An alanine, with only a methyl group for a side chain, sits at the heart of the binding site on UPF0102 protein DK306_001561, from a Chloroflexota bacterium. It belongs to an alanine-rich helix bordered by loops that carry acidic residues.

The target sequence: MSDPRQGLGRAGETVAAQYLQDAGYTVLERNRRSEGGEIDIVARDTSGAIVFVEVRTRRGPGGAVSALESVDAAKQERLLSGAAAYLADHVDPSGADLPARIDVIAVATNRRGGLAVARHVRNAVEA

The starting minibinder, 73 residues in three helices: MESNPFFEFLLQMLLKRIFSEKFLKKLAKRIEKRMERIIRDAKGNPEAIERIQKYYKRLYKVLKKALRRARKQ

Every structure and binding effect described here was predicted by computation, not measured.

Initially, the binder's first two helices met that alanine, target Ala84, and its neighbours, while the third reached the target loop around Pro93. Each candidate was built on the incumbent, the best design so far.

## Candidate 1: Leu27 and Arg51

The binder's first replacements were Leu27 to Phe and Arg51 to Ala. The leucine lay against target Ala84 and Ala88, while the arginine grazed Pro93. With both introduced, predicted affinity fell sharply, and the starting design stayed. Phe27 met the same alanines and Ala51 made no lasting contact. The ring may have been too bulky between the helices.

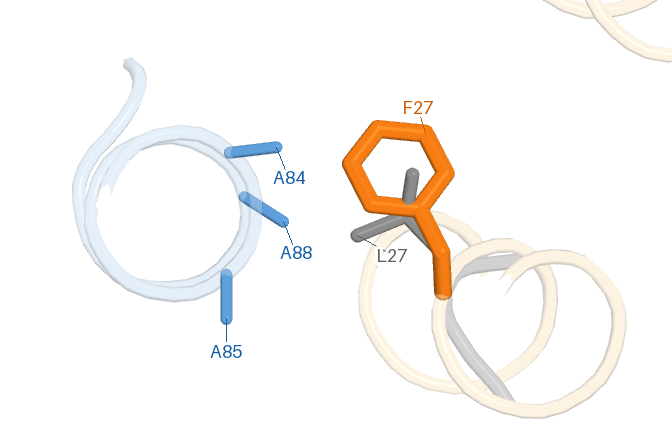
Leu27 to Phe, with the old side chain gray, the new one orange, and target Ala84, Ala85 and Ala88 blue. Here and below, any dashes link polar atoms that lie close in one sampled model; some don't hold up in repeat predictions, and the text doesn't count them.

## Candidate 2: Met1 and Arg51

Met1 to Gln changed a residue with no stable target contact, and Arg51 to Ile changed one that skimmed target Pro93. When these were made, predicted binding went up, giving a new incumbent. Gln1 remained unengaged, but Ile51 settled against Pro93, whose nonpolar ring plausibly suited a hydrocarbon partner.

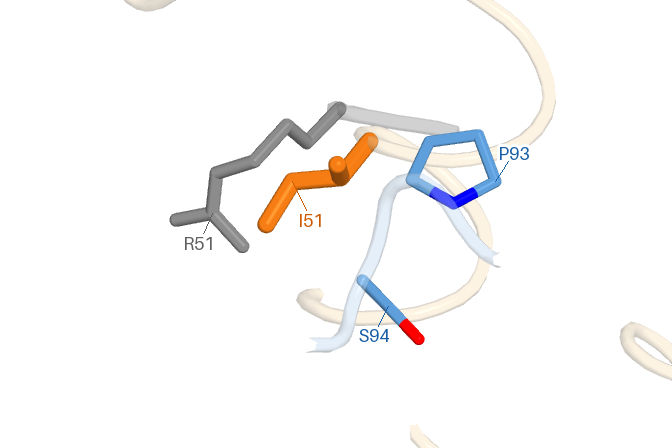
Arg51 to Ile beside target Pro93 and Ser94.

## Candidate 3: Phe6 and Arg34

Next came Phe6 to Tyr and Arg34 to Gln. The phenylalanine nestled among target residues including Ile50, Leu87 and Val91; the arginine hydrogen-bonded to the backbone of target Asp89, His90 and Val91. Versus the incumbent, this candidate was predicted to bind worse and was dropped. Tyr6 gained a backbone bond to target Leu98, but Gln34 kept only the Val91 bond. Losing a positive charge near the target helix's end may have hurt.

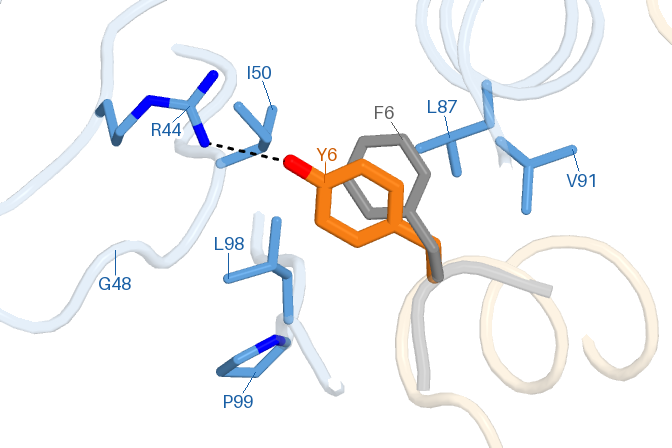
Phe6 to Tyr among target Ile50, Leu87, Val91 and Leu98.

## Candidate 4: Phe6 and Phe23

Phe6 to Leu removed the ring beside target Ile50 and Leu87, and Phe23 to Met removed one covering target Ser81 and Ala84. With these introduced, modelled affinity fell, and neither was kept. Leu6 no longer reached target Ile50 or Val91, and Met23 touched only Ser81, suggesting thinner coverage of the nonpolar surface.

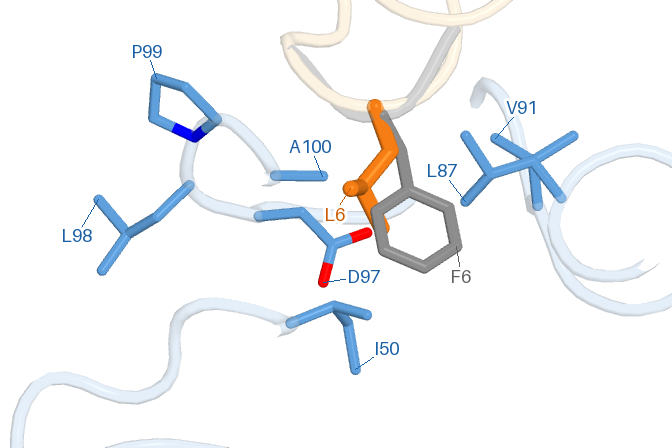
Phe6 to Leu near target Ile50, Leu87, Asp97 and Ala100.

## Candidate 5: Asn4 and Phe6

Asn4 to Pro replaced a hydrogen-bond partner of target Asp92 and Asp97, while Phe6 to Gln revisited the spot by Ile50 and Leu87. When both were made, computed binding went up, and they were carried forward.

Pro4 rested on target Pro93 and Asp97. Gln6 still touched target Ile50 and Leu87 and hydrogen-bonded to the Leu98 backbone, while the backbones of binder Gln6 and Phe7 bonded to target Asp97. Glutamine can combine packing with polar bonding, and proline may have steadied the arrangement, though their contributions could not be separated.

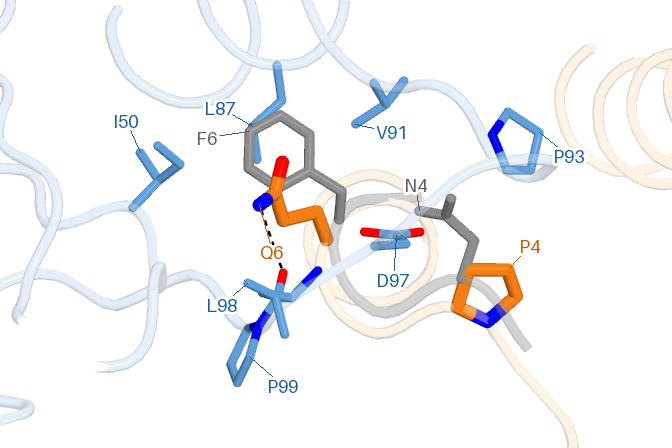
Phe6 to Gln and Asn4 to Pro with target Ile50, Leu87, Pro93, Asp97 and Leu98.

## Candidate 6: Ile31 and Ile52

Ile31 to Met and Ile52 to Phe altered residues touching target Ala88 and Ser94, respectively. Versus the incumbent, the pair bound worse in the prediction and was set aside. Met31 still met Ala88, and Phe52 moved onto target Pro93. These contacts did not explain the decline.

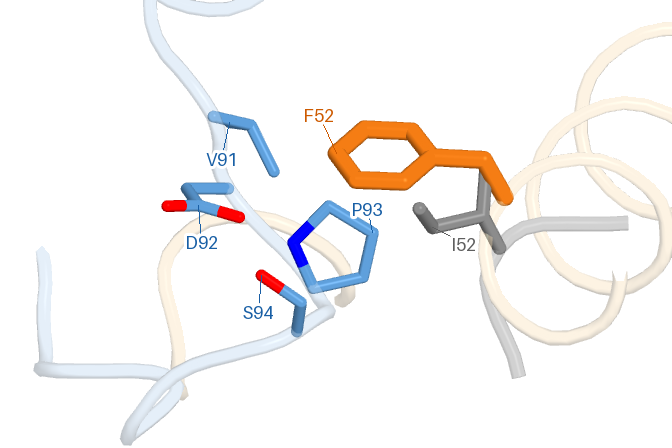
Ile52 to Phe along the target loop from Val91 to Ser94.

## Candidate 7: Phe19 and Lys26

Phe19 to Trp enlarged a ring resting on target Ser81, and Lys26 to His replaced a salt-bridge partner of target Glu35. With both introduced, predicted affinity held steady, so the incumbent remained. Trp19 touched target Leu80 instead, and His26 met Glu35 without the bridge, which was perhaps dispensable.

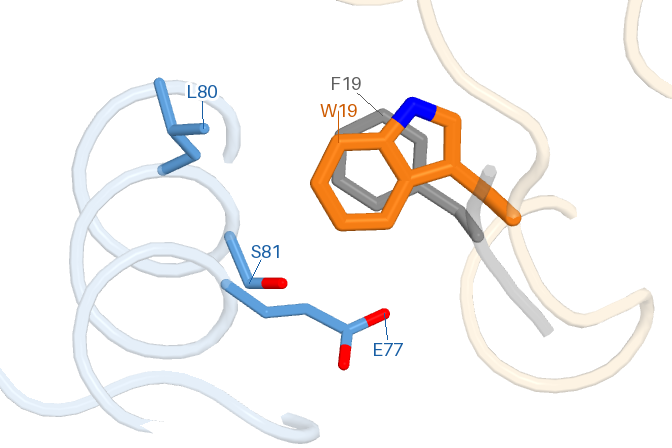
Phe19 to Trp near target Glu77, Leu80 and Ser81.

## Candidate 8: Gln12 and Leu27

This candidate combined Gln12 to Val, at a glancing contact with target Ala127, and Leu27 to Phe, over target Ala84 and Ala88. Once they were made, expected binding went down steeply, and both were discarded. Val12 leaned on Ala127 and Phe27 kept both its alanines, but binder Gln6 lost hydrogen bonds to target Asp97 and Leu98. A second large loss with Phe27 strengthened the suspicion of crowding.

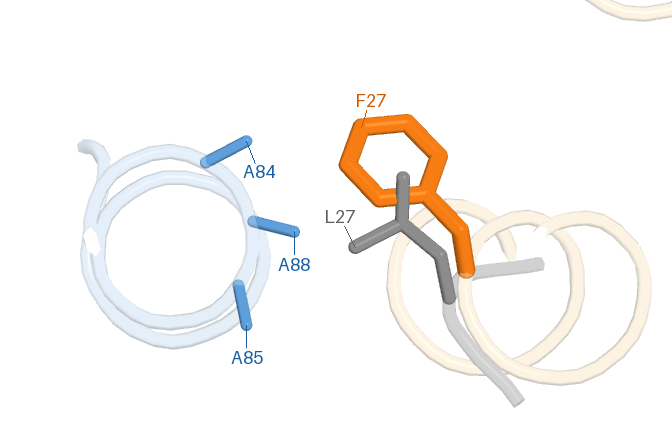
Leu27 to Phe over target Ala84, Ala85 and Ala88.

## Candidate 9: Leu27 and Arg34

Leu27 to Phe, over the same target alanines, now accompanied Arg34 to Ser, at the contact with target Ala88 through Val91. Versus the incumbent, this design was predicted to bind far worse and was dropped. Phe27 kept its partners, while Ser34 bonded to the backbone of target Ala88 and Asp89 but lacked arginine's packing. Either replacement could have contributed.

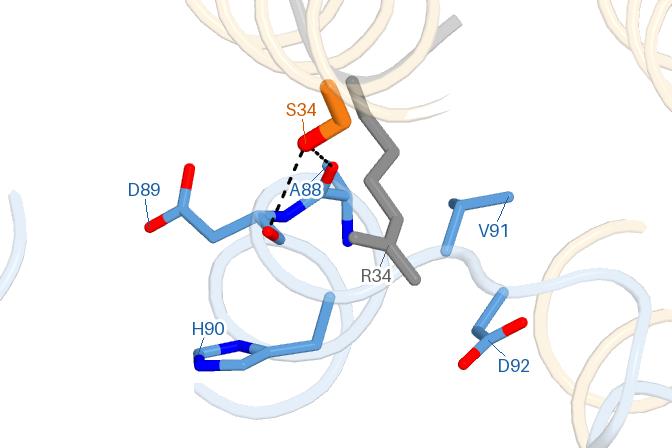
Arg34 to Ser beside target Ala88, Asp89, His90 and Val91.

## Candidate 10: Arg17 and Arg34

Arg17 to Lys changed a residue that touched target Leu80 and Ala127 and bonded to the Glu126 backbone. Arg34 to Leu changed the one holding the target helix's end. With these introduced, computed affinity fell sharply, leaving the incumbent in place. The binder could not be positioned reliably, so any explanation is tentative, but leucine offers neither charge nor side-chain hydrogen bonds to backbone carbonyls.

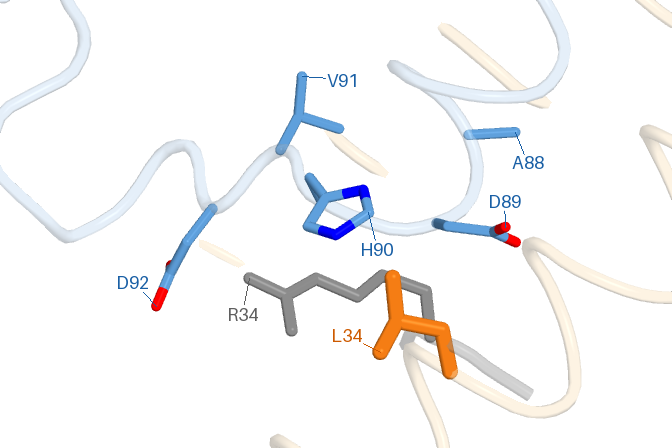
Arg34 to Leu, laid onto the earlier design's pose, near target Asp89, His90 and Val91.

## Candidate 11: Phe9 and Phe19

Phe9 to Tyr added a hydroxyl to a ring surrounded by target Leu87, Ala100, Arg101, Ile102 and Ala127. Phe19 to Thr shrank the contact with target Ser81. When both were made, predicted binding went far down, and neither survived. The binder shifted, with Thr19 bonding to target Glu77 and Tyr9 finding no stable partner. The largely nonpolar pocket may have disfavoured a hydroxyl.

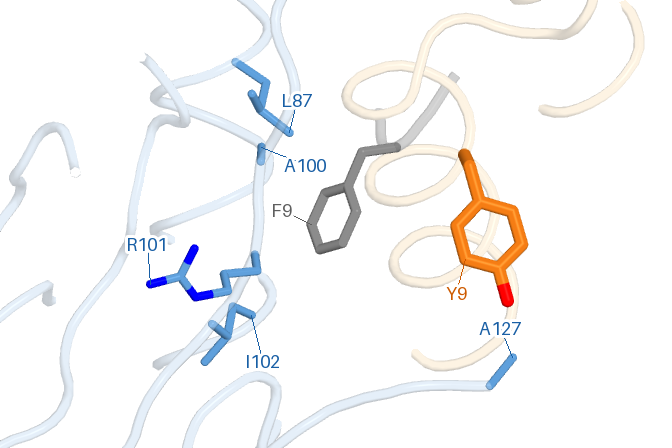
Phe9 to Tyr with target Leu87, Ala100, Ile102 and Ala127.

## Candidate 12: Leu10 and Met13

The replacements were Leu10 to Gly and Met13 to Ile. The leucine covered target Ala84 and Leu87; the methionine spanned Leu80, Ala83, Ala84 and Ala127. Versus the incumbent, modelled binding was much worse, and the pair was rejected. The binder moved, and both new residues only brushed the target. Glycine removes packing surface and tends to loosen helices, while isoleucine's early branch may have fitted poorly.

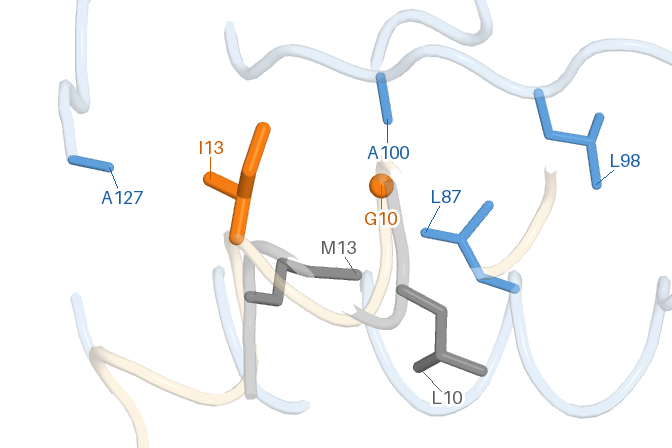
Met13 to Ile and Leu10 to Gly, with the old binder laid onto the new pose, near target Leu87, Leu98 and Ala127.

## Candidate 13: Leu27 and Ile38

Leu27 to Ile reshaped the contact with target Ala84 and Ala88, and Ile38 to Asp changed a neighbour of target Asp92. With these introduced, predicted affinity fell heavily, and the incumbent stood. Ile27 traded target Ala84 for Ala85, and Asp38 hardly reached the loop. Repulsion between the aspartates and a poorer shape at position 27 were both plausible causes.

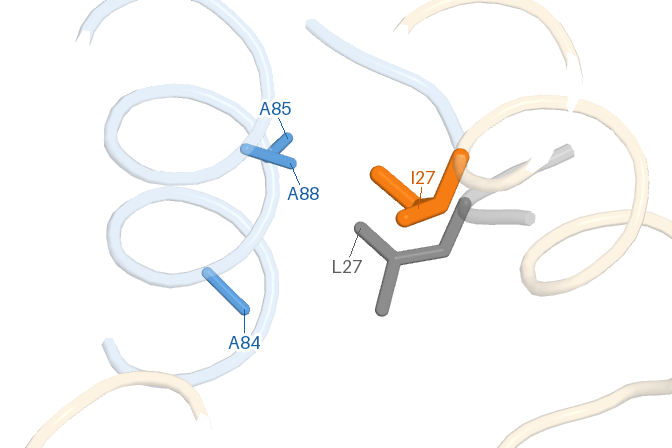
Leu27 to Ile against target Ala84, Ala85 and Ala88.

## Candidate 14: Met13 and Ala48

Met13 to Asn altered the contact stretching from target Leu80 and Ala84 to Ala127, while Ala48 to Asn altered a faint one with Ser94. When these were made, computed binding went down sharply, and both were abandoned. The binder shifted, and neither asparagine held a contact. A short polar amide probably could not replace methionine on that nonpolar patch.

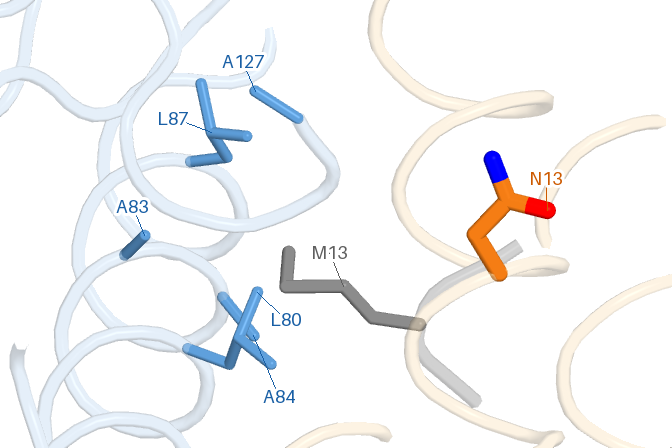
Met13 to Asn near target Leu80, Ala83, Ala84 and Ala127.

## Candidate 15: Ile18 and Tyr56

Ile18 to Leu changed a residue without a regular target partner, and Tyr56 to Met removed a ring from target Pro93. Versus the incumbent, the candidate was predicted to bind about equally well and was not adopted. Neither new residue engaged the target consistently, suggesting that the tyrosine's contact mattered little.

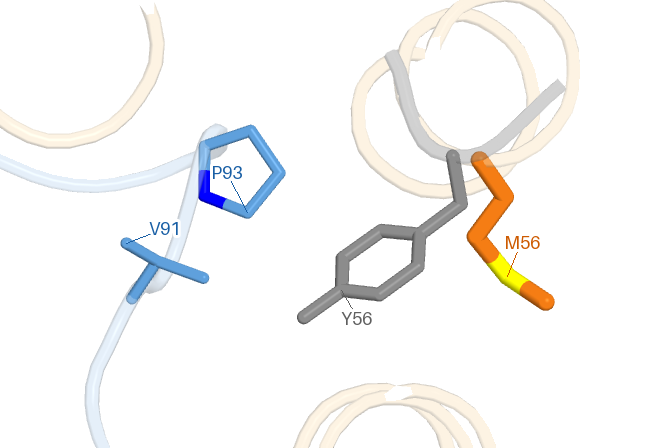
Tyr56 to Met near target Val91 and Pro93.

## Candidate 16: Gln6 and Leu10

Gln6 to Glu put a charge on the residue bonded to target Asp97 and Leu98, and Leu10 to Tyr enlarged the one on target Ala84 and Leu87. With both introduced, expected affinity fell steeply, and neither was retained. No trustworthy pose emerged. Glutamate lacks glutamine's side-chain hydrogen-bond donor and might have repelled Asp97, while tyrosine might have crowded the target helix.

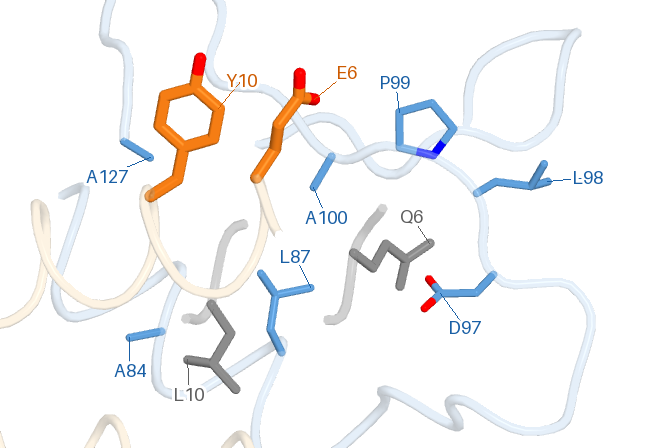
Gln6 to Glu and Leu10 to Tyr, laid onto the earlier design's pose, with target Ala84, Leu87, Asp97 and Leu98.

## Candidate 17: Lys22 and Arg34

Lys22 to Arg changed a salt-bridge partner of target Glu35, and Arg34 to Lys changed the residue bonded to the backbone of target Asp89 through Val91. When both were made, predicted binding stayed roughly put, as did the incumbent. Arg22 kept the bridge, and Lys34 touched target Asp89 and His90 without those bonds. Length and positive charge may have mattered more here than exact hydrogen bonding.

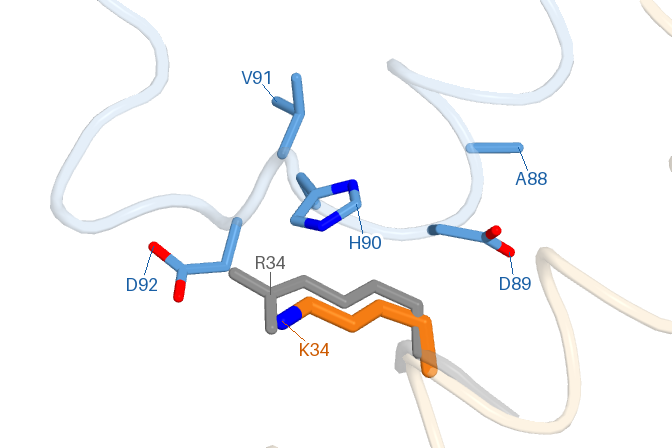
Arg34 to Lys beside target Asp89, His90 and Val91.

## Candidate 18: Pro5 and Tyr55

Pro5 to Ser replaced a residue lying along target Asp97, Leu98 and Pro99, and Tyr55 to Glu replaced one on target Pro93. Versus the incumbent, this design was predicted to bind better, and it took over. Ser5 hydrogen-bonded to Asp97, Glu55 kept the Pro93 contact, and binder Arg17 gained a bond to target Gln76. Giving the aspartate a hydroxyl partner may have helped, though neither replacement was tested alone.

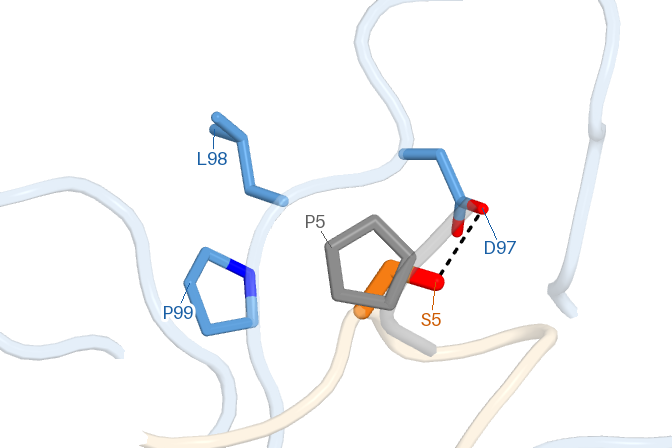
Pro5 to Ser alongside target Asp97, Leu98 and Pro99.

## Candidate 19: Phe9 and Met13

Phe9 to Leu changed the residue reaching target Leu87 and Ile102, and Met13 to Leu changed the one spanning target Leu80, Ala83, Ala84 and Ala127. With both introduced, modelled affinity held about steady, and the incumbent stayed. Leu9 touched target Leu87 and Ala100, and Leu13 touched Ala84 and Ala127. Despite their shorter reach, the leucines apparently preserved enough nonpolar packing.

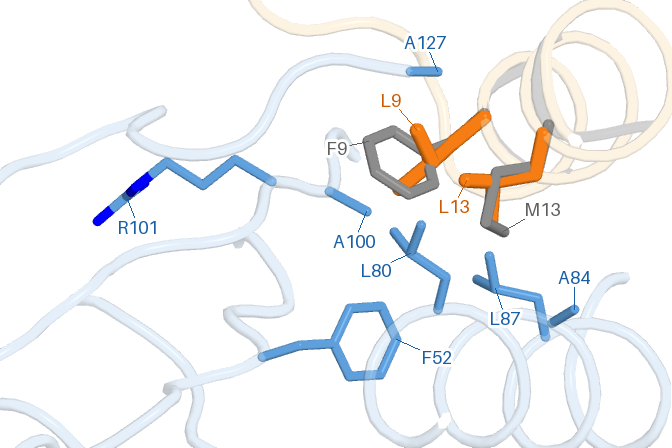
Phe9 to Leu and Met13 to Leu among target Leu80, Ala84, Leu87, Ala100 and Ala127.

## The design and its lessons

Candidate 18 was the best overall, predicted to bind far better than the start. It carried Met1 to Gln, Asn4 to Pro, Pro5 to Ser, Phe6 to Gln, Arg51 to Ile and Tyr55 to Glu.

Its sequence: QESPSQFEFLLQMLLKRIFSEKFLKKLAKRIEKRMERIIRDAKGNPEAIEIIQKEYKRLYKVLKKALRRARKQ

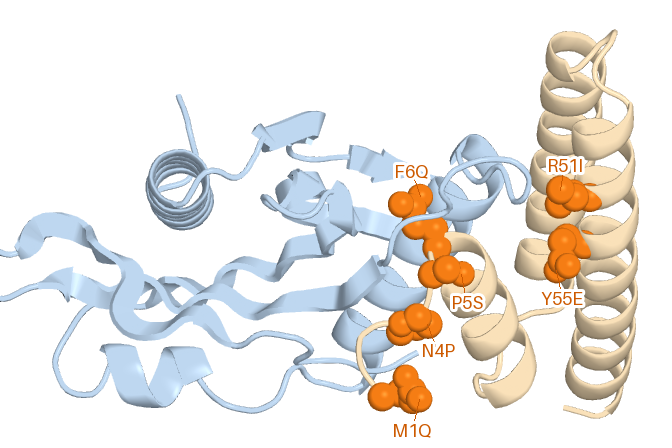
The final complex, with the target pale blue, the binder pale orange and side chains that differ from the start as orange spheres.

Because replacements came in pairs, preferences at single positions remain inferences. The predictions favoured a nonpolar core on the target surface around Ala84, Leu87 and Ala88: Phe or Leu at binder position 9, Leu at 10 and 27, and Met or Leu at 13. Beside it, they favoured binder Pro4, Ser5 and Gln6, hydrogen-bonding along the target stretch from Asp97 to Ala100. A long, positive side chain at binder position 34 suited the target helix's end, and binder Arg17 stayed beside target Gln76 and Glu126.

The predictions argued against a ring or an early branch at binder position 27, polar groups at 9 or 13, Ile at 13, Gly or Tyr at 10, neutral residues at 34, and acids at 6 or 38, close to the target's own aspartates.